Fitting a minibinder to a THUMP domain-containing protein

The site on this THUMP domain-containing protein from Sulfolobaceae poses a problem of mixed chemistry. Along a helical stretch and a neighboring loop, oily side chains lie among charged and amide groups. A binder must cover the former without stranding the latter away from water.

Target sequence: MEEPKLILTVKNNKNNKCIIEILNRLYLKDLNSKAEEIIKNVILVYTSLTPIMAYGLLISAPPSCLAKIYPVDLVIHSVKEREIIDKITEFLKKNIQFKTFYVDCYDRGIKINCREVEIGIGIGLRGFASVDYKNPEKVIVVNVIKDSTYMSVIKKGQEKVSVISLR

Starting binder, 72 residues: MSLLEKVKELLKAMVISVSLGKPDPEFTEEQKEIIKSMSEEQVDEAAEIIEEVSGGLYKDSAEYLRNYKKNN

Predicted starting complex, target first:
């Protein structure tokens, strides 16, 4: 089963050109890269590149259509809140590399209890890291899309494609 | 195969040729069959898309594609 390496959000509701711009970057390193708009304004990227390499390739010369780029660190084949919480906390406990964090949950084209997910992960990581909304070392981003959940561990603001973040 | 899918495949030739410093792409046999399956109007549209998404970087490669279609 092929799993995506990036989740991309699109600024304006434009069009097949966005996918072509994304592939123009990815083809520099992987001619077999694929990009699919799975729901309106959300694109999944499939590539042989690692998430951080694919992220770097796009952020270094970002397609004009992109608002946010999420490198995917974990794929969960479920949208059930408890399963999301349990699998993310289990994964992070094994590889914890931050002392402070917060969680951002986005349900995209599907409705789930994102607040339950955010709170549940916060509770599940007690003793390993502390929640800090102001100055977190990392943000745990949870994107729930259709039938699957995608987790990214990033620096605050790392996902944004903006002039300020590139300075 | 939709026009968008054909554009994606032809874009690969442009990326390769420009990465090698050559404005004239070398089309694979599969890419040649894709071009053969397209009308001149479809090739013009594909070339415009490729030129636009590259910010003009592929202008010469896109013109080569148009001429290739006219001659083949």
């Amino acid at each position: 089963m092929e799993e995506p390496k990036l989740i991309l959000t699109v600024k304006n509701n434009k069009n097949n050109k966005c996918i072509i711009e994304i592939l123009n970057r990815l083809y520099l390193k992987d001619l077999n890269s694929k990009a699919e708009e799975i729901i309106k304004n959300v694109i999944l990227v499939y590539t042989s590149l690692t998430p951080i390499m694919a992220y770097g390739l796009l952020i270094s010369a970002p397609p004009s259509c992109l608002a946010k780029i999420y490198p995917v660190d974990l794929v969960i084949h479920s949208v059930k809140e408890r399963e999301i919480i349990d699998k993310i906390t289990e994964f992070l406990k094994k590889n914890i590399q931050f002392k402070t964090f917060y969680v951002d949950c986005y349900d995209r084209g599907i409705k789930i209890n994102c607040r339950e997910v955010e709170i549940g992960i916060g509770i599940g990581l007690r003793g390993f890291a502390s929640v800090d909304y102001k100055n977190p070392e990392k943000v745990i981003v949870v994107n729930v899309i259709k039938d699957s959940t995608y987790m990214s561990v990033i620096k605050k603001g790392q996902e944004k494609v903006s002039v300020i973040s590139l300075r | 195969m939709s026009l968008l899918e054909k554009v994606k495949e032809l874009l690969k030739a442009m990326v390769i040729s420009v990465s090698l410093g050559k404005p004239d792409p070398e089309f694979t046999e599969e890419q040649k069959e894709i071009i053969k399956s397209m009308s001149e109007e479809q090739v013009d549209e594909a070339a415009e898309i490729i030129e636009e998404v590259s910010g003009g970087l592929y202008k010469d490669s896109a013109e080569y594609l148009r001429n290739y279609k006219k001659n083949n």

All structures and binding effects here are computed predictions, not laboratory measurements.

The binder's first helix runs along the target's N16, I20, L23, N24, Y27, L28 and L31, while its third and fourth helices meet the target's K17, I20, E21 and N24. Each variant makes substitutions in the incumbent, the best binder so far, and is compared with it.

Does binding get worse or better with K to Y at position 8 and Y to H at position 58?

Prediction: Much worse, most likely. In the incumbent, K8 in the first helix lies against the target's I20 and L23, and Y58 in the fourth hydrogen-bonds to the target's N24. The variant cannot be placed reliably. A rigid ring may crowd position 8, or the shorter histidine may miss N24. Neither substitution is kept.

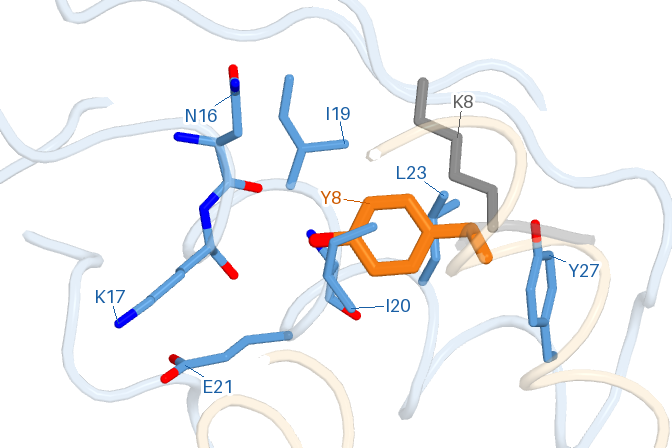
K to Y at position 8, laid onto the incumbent's pose near target I20 and L23, with the old side chain gray, the new one orange and target residues blue. Throughout, dashed lines are the polar contacts of just the one model drawn; some don't hold up in repeat predictions, and the text doesn't count them.

What happens when the binder carries L to W at position 3?

Prediction: Binding probably improves. L3, early in the first helix, has no lasting contact with the target, and tryptophan only grazes the target's N16. The binder's I49 also gains contact with the target's K17. A small change in seating may matter more than the ring's own contact. This variant becomes the incumbent.

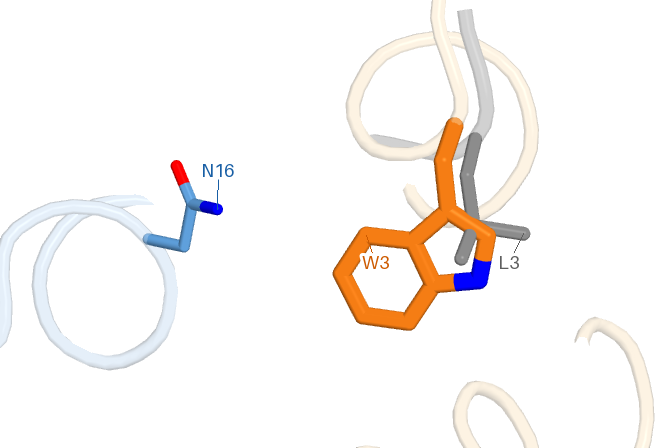
L to W at position 3, with target N16.

Do L to P at position 4 and L to F at position 11 make the binder bind better?

Prediction: No, it binds far worse, with no dependable pose. Both leucines belong to the first helix, L4 covering the target's N16 and I20, and L11 its L23, N24 and Y27. Proline can disrupt a helix and phenylalanine needs more room, so either could be responsible. The incumbent stays.

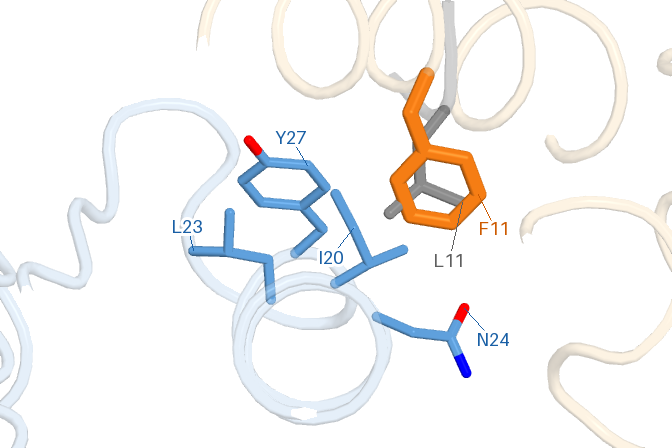
L to F at position 11, with target I20, L23, N24 and Y27.

What does V to L at position 15 do to binding?

Prediction: It greatly impairs binding. Leucine touches the target's Y27 and L28 from the first helix, just as valine does. Elsewhere the binder's L4 gains the target's I19, but its L11, I49 and Y58 lose their packing against the target's L23, K17 and N24, respectively. The longer side chain seems to nudge the binder out of position, so V15 stays.

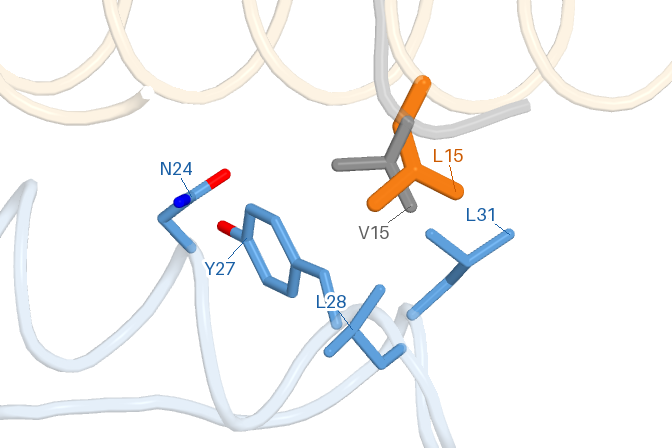
V to L at position 15, with target Y27 and L28.

What would you expect from L to K at position 4 and E to D at position 52?

Prediction: Expect much weaker binding. No convincing complex forms. Lysine brings charge to where L4 covers the target's I20, while aspartate shortens the third-helix side chain that forms a salt bridge with the target's K17. This pair alone cannot show which matters, and it is dropped.

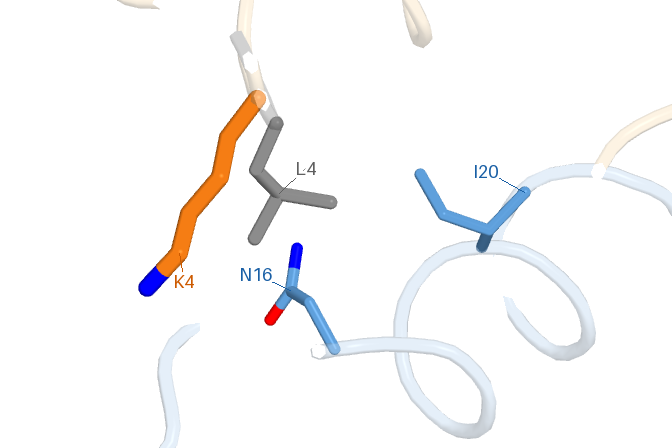
L to K at position 4, with target N16 and I20.

Is binding worse or better with W to A at position 3 and E to P at position 52?

Prediction: Far worse, most likely. The light touch on the target's N16 and the salt bridge to its K17 both disappear. The binder's V53 shifts from the target's I20 toward N24, and the binder's L11 and I49 lose the target's L23 and K17. Proline removes a charge and may distort the third helix, though the lost tryptophan could contribute too. The incumbent stands.

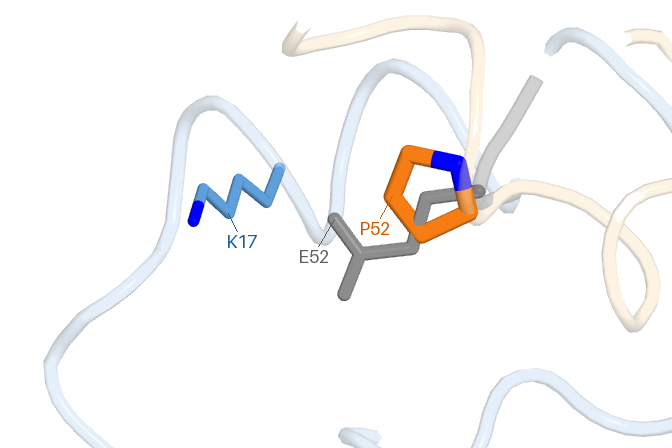
E to P at position 52, with target K17.

What happens with L to R at position 4 and L to I at position 11?

Prediction: Binding probably deteriorates sharply, and the pose becomes uncertain. Arginine puts a charge beside the target's oily I20. Isoleucine stays hydrophobic but branches nearer the backbone, which may spoil the fit against the target's L23, N24 and Y27. Both leucines are retained.

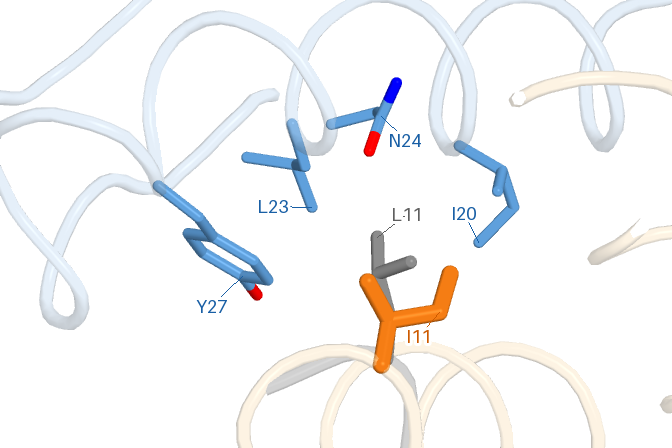
L to I at position 11, laid onto the incumbent's pose beside target L23, N24 and Y27.

Do L to F at position 4 and L to I at position 11 strengthen binding?

Prediction: No, it is far weaker, again without a trustworthy pose. Both replacements are nonpolar, so oiliness alone appears insufficient along the target's helix. The isoleucine shared with the previous variant could explain both results, but phenylalanine may also fit poorly by the target's N16 and I20. Neither is carried forward.

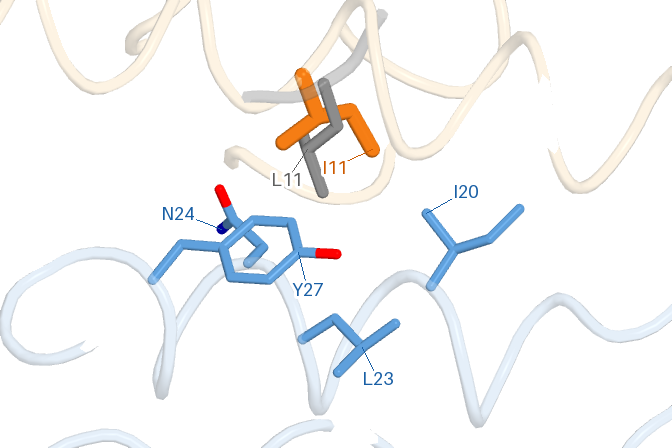
L to I at position 11, with target I20, L23, N24 and Y27.

What do L to E at position 4 and V to A at position 15 do to binding?

Prediction: They severely impair it, leaving no credible pose. Glutamate would set a charge against the target's I20, and alanine would offer less surface to its Y27 and L28. The first helix may lose its hold at either spot, and the incumbent remains.

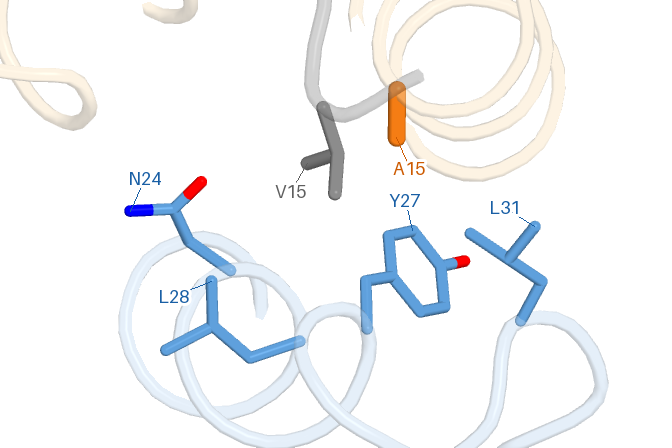
V to A at position 15, with target Y27 and L28.

What would you expect from L to Q at position 4 and E to Y at position 52?

Prediction: Much weaker binding is likely, and the binder's placement is unresolved. Glutamine is a polar cover for the target's I20, and tyrosine cannot form a salt bridge with its K17. Either could account for the loss, and the variant is set aside.

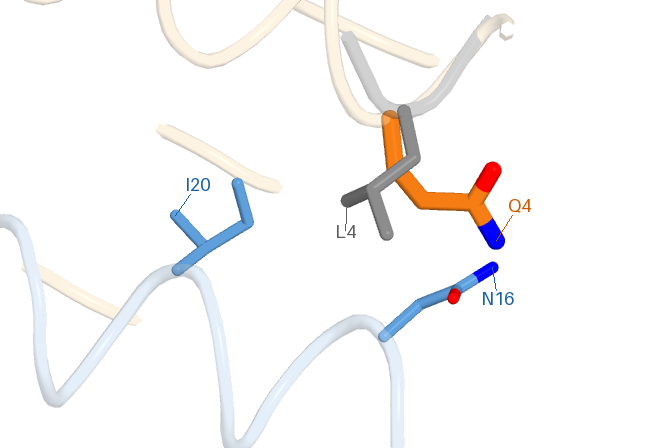
L to Q at position 4, laid onto the incumbent's pose near target N16 and I20.

Does binding get worse or better with E to R at position 52 and Y to W at position 58?

Prediction: Much worse, most likely, with no reliable docking. Arginine would face the like charge of the target's K17, and tryptophan lacks the tyrosine hydroxyl, a plausible partner for the target's N24. Two polar links are disturbed at once, so blame cannot be divided. The incumbent is unchanged.

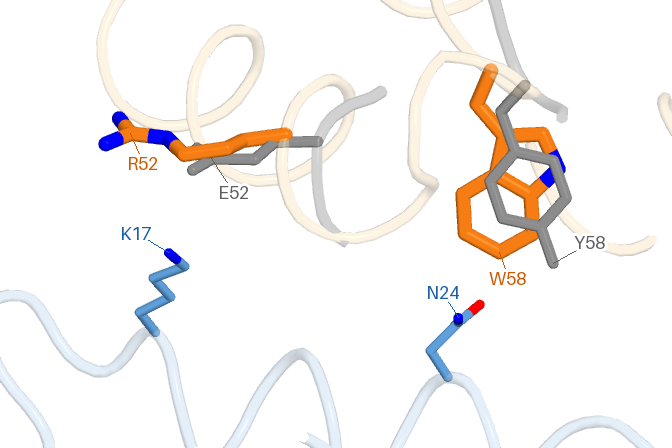
E to R at position 52 and Y to W at position 58, with target K17 and N24.

What happens when the binder carries L to Q at position 11?

Prediction: Binding probably deteriorates greatly. Glutamine hydrogen-bonds to the backbone of the target's I20 and still touches Y27, but gives up leucine's contacts with L23 and N24. The new bond apparently cannot pay for losing nonpolar cover in the middle of the interface. L11 stays.

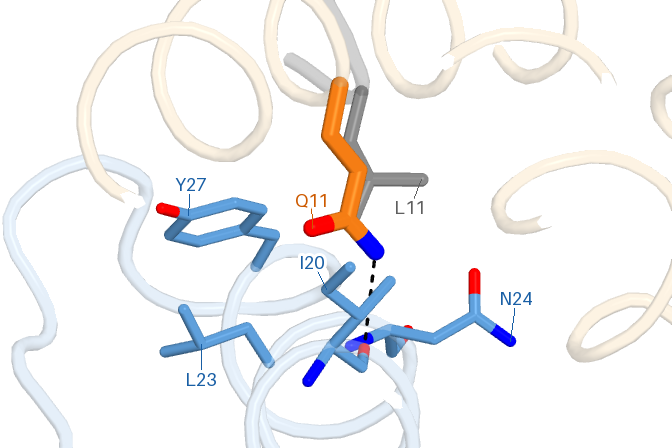
L to Q at position 11, with target I20, L23, N24 and Y27.

Do M to I at position 14 and E to D at position 52 make the binder bind better?

Prediction: Yes, binding goes up. Position 14, in the first helix, makes no sustained target contact with either side chain. D52 keeps the salt bridge to the target's K17, though it no longer packs against that lysine. The contacts do not explain the gain or say which substitution earns it. Aspartate is evidently tolerated here, which casts suspicion on lysine at position 4 in the earlier pairing. This variant becomes the incumbent.

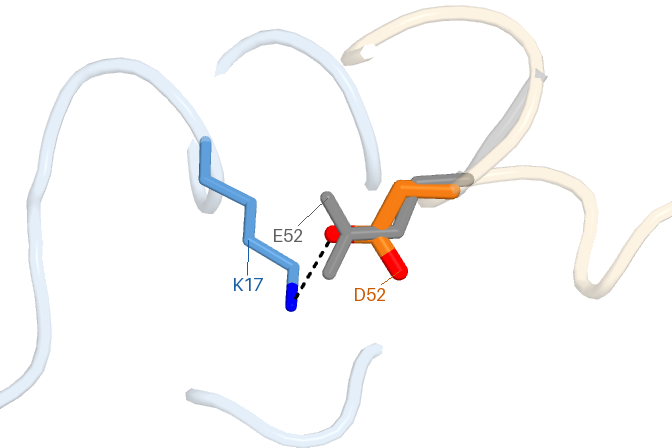
E to D at position 52, with target K17.

What does L to Q at position 11 do in this new incumbent?

Prediction: It impairs binding severely. L11 now rests against the target's N24 and Y27, and with glutamine there is no well-defined pose. A polar amide again seems a poor replacement for leucine, which is kept.

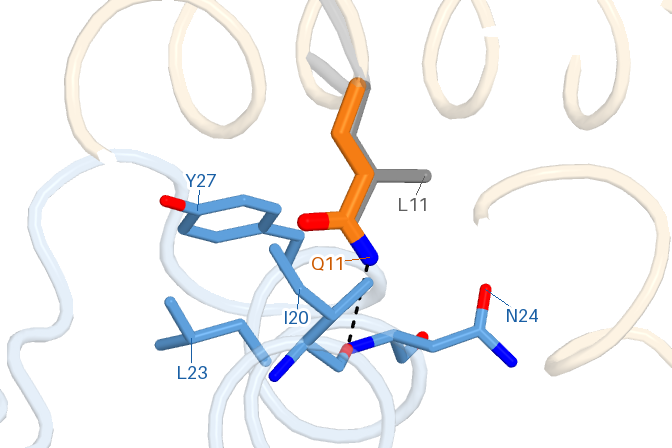
L to Q at position 11, with target N24, Y27 and their neighbors I20 and L23.

What would you expect from E to Q at position 33?

Prediction: Expect weaker binding, likely. Neither side chain at this second-helix position engages the target, and the binder's W3 even gains contact with the target's N16. The contacts leave the decline unexplained, though removing a charge might affect the binder's own fold. E33 stays.

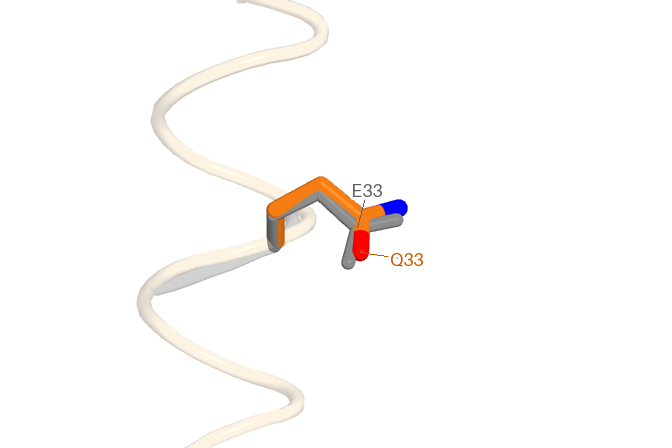
E to Q at position 33, with no target residue close enough to be drawn.

Is binding worse or better with L to Q at position 11 and P to K at position 23?

Prediction: Far worse, most likely. Q11 bonds to the backbone of the target's I20 and touches Y27, but loses N24. The binder's K8 gains a hydrogen bond to the backbone of the target's A35, while the binder's V15 loses the target's L28. Binder position 23, in a loop, has no regular target contact before or after. Glutamine alone is already predicted to be costly, and lysine does not rescue it. The incumbent holds.

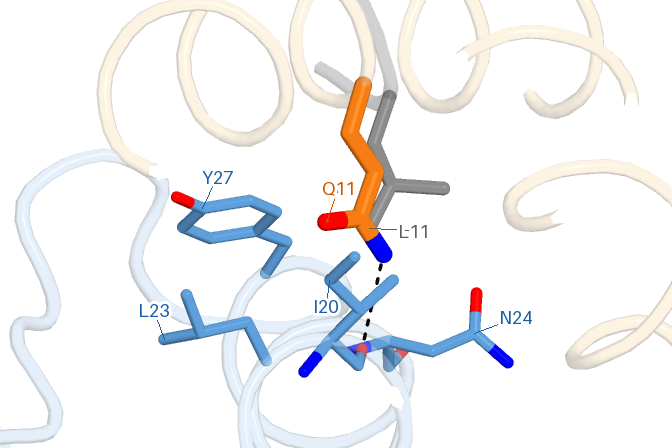
L to Q at position 11, with target I20, N24 and Y27.

What happens with K to L at position 8 and L to Q at position 20?

Prediction: Binding probably improves. In the incumbent, K8 touches only the target's L23, whereas L8 reaches both I20 and L23, matching an oily patch with an oily side chain. Binder position 20, in the first helix, stays out of steady contact either way. Leucine at 8 is the more obvious explanation, but it is not tested alone. Both substitutions pass into the new incumbent.

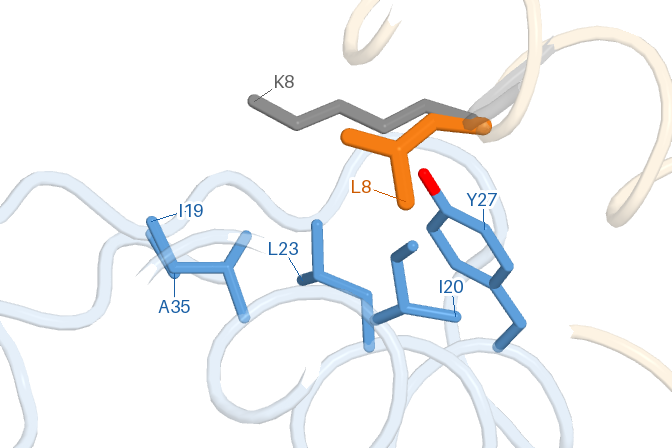
K to L at position 8, with target I19, I20, L23 and Y27.

Does L to Q at position 11 improve binding in this background?

Prediction: No, it binds far worse. Glutamine keeps leucine's contacts with the target's N24 and Y27 and adds a hydrogen bond to the backbone of its I20. More contacts need not mean a better interface: stripping water from the amide may cost more than the bond returns. L11 is retained.

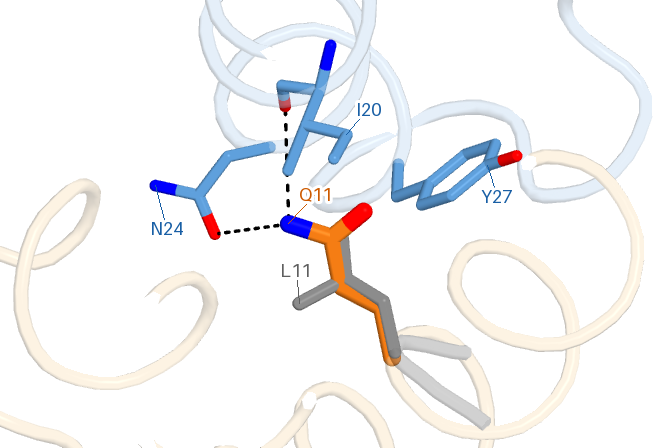
L to Q at position 11, with target I20, N24 and Y27.

The best design overall carries L to W at position 3, K to L at position 8, M to I at position 14, L to Q at position 20 and E to D at position 52. It is predicted to bind far better than the start, with a confidently modelled interface.

Final binder: MSWLEKVLELLKAIVISVSQGKPDPEFTEEQKEIIKSMSEEQVDEAAEIIEDVSGGLYKDSAEYLRNYKKNN

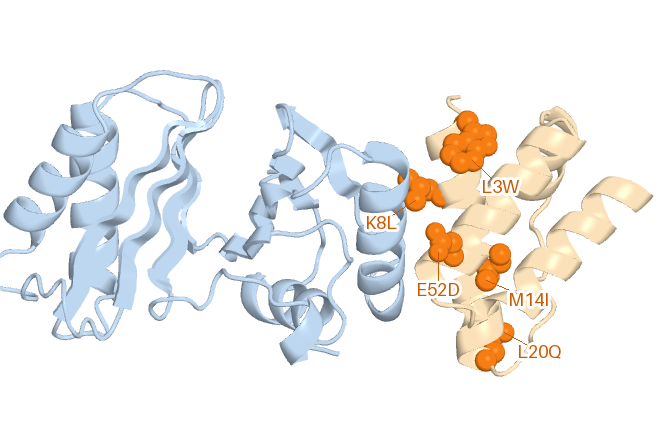
The whole final complex, with the target pale blue, the binder pale orange and side chains that differ from the start as orange spheres.

For this target, the predictions favor a closely fitted nonpolar face on the binder's first helix. Binder L4, V7 and L8 surround the target's I20, with L4 also reaching N16 and I19, and L8 reaching L23. Binder L11 covers the target's N24 and Y27, and binder V15 meets its Y27 and L28. Binder K12 and I16 touch the target's L31, with K12 hydrogen-bonding to that backbone. Tryptophan is favored at binder position 3, on the edge.

On the other flank, the predictions favor nonpolar I49 and V53 against the target's K17 and I20, an acidic residue at binder position 52 for K17, and tyrosine at 58 for the target's N24.

The clearest things to avoid are glutamine at binder position 11, even when it adds a hydrogen bond, and the larger leucine at 15. Neutralizing binder E33 is also disfavored. Replacing L4 or Y58, putting other hydrophobic residues at 11, or removing the acid at 52 is predicted to weaken binding in every case tried, but those changes always come in pairs, so each is a weaker warning.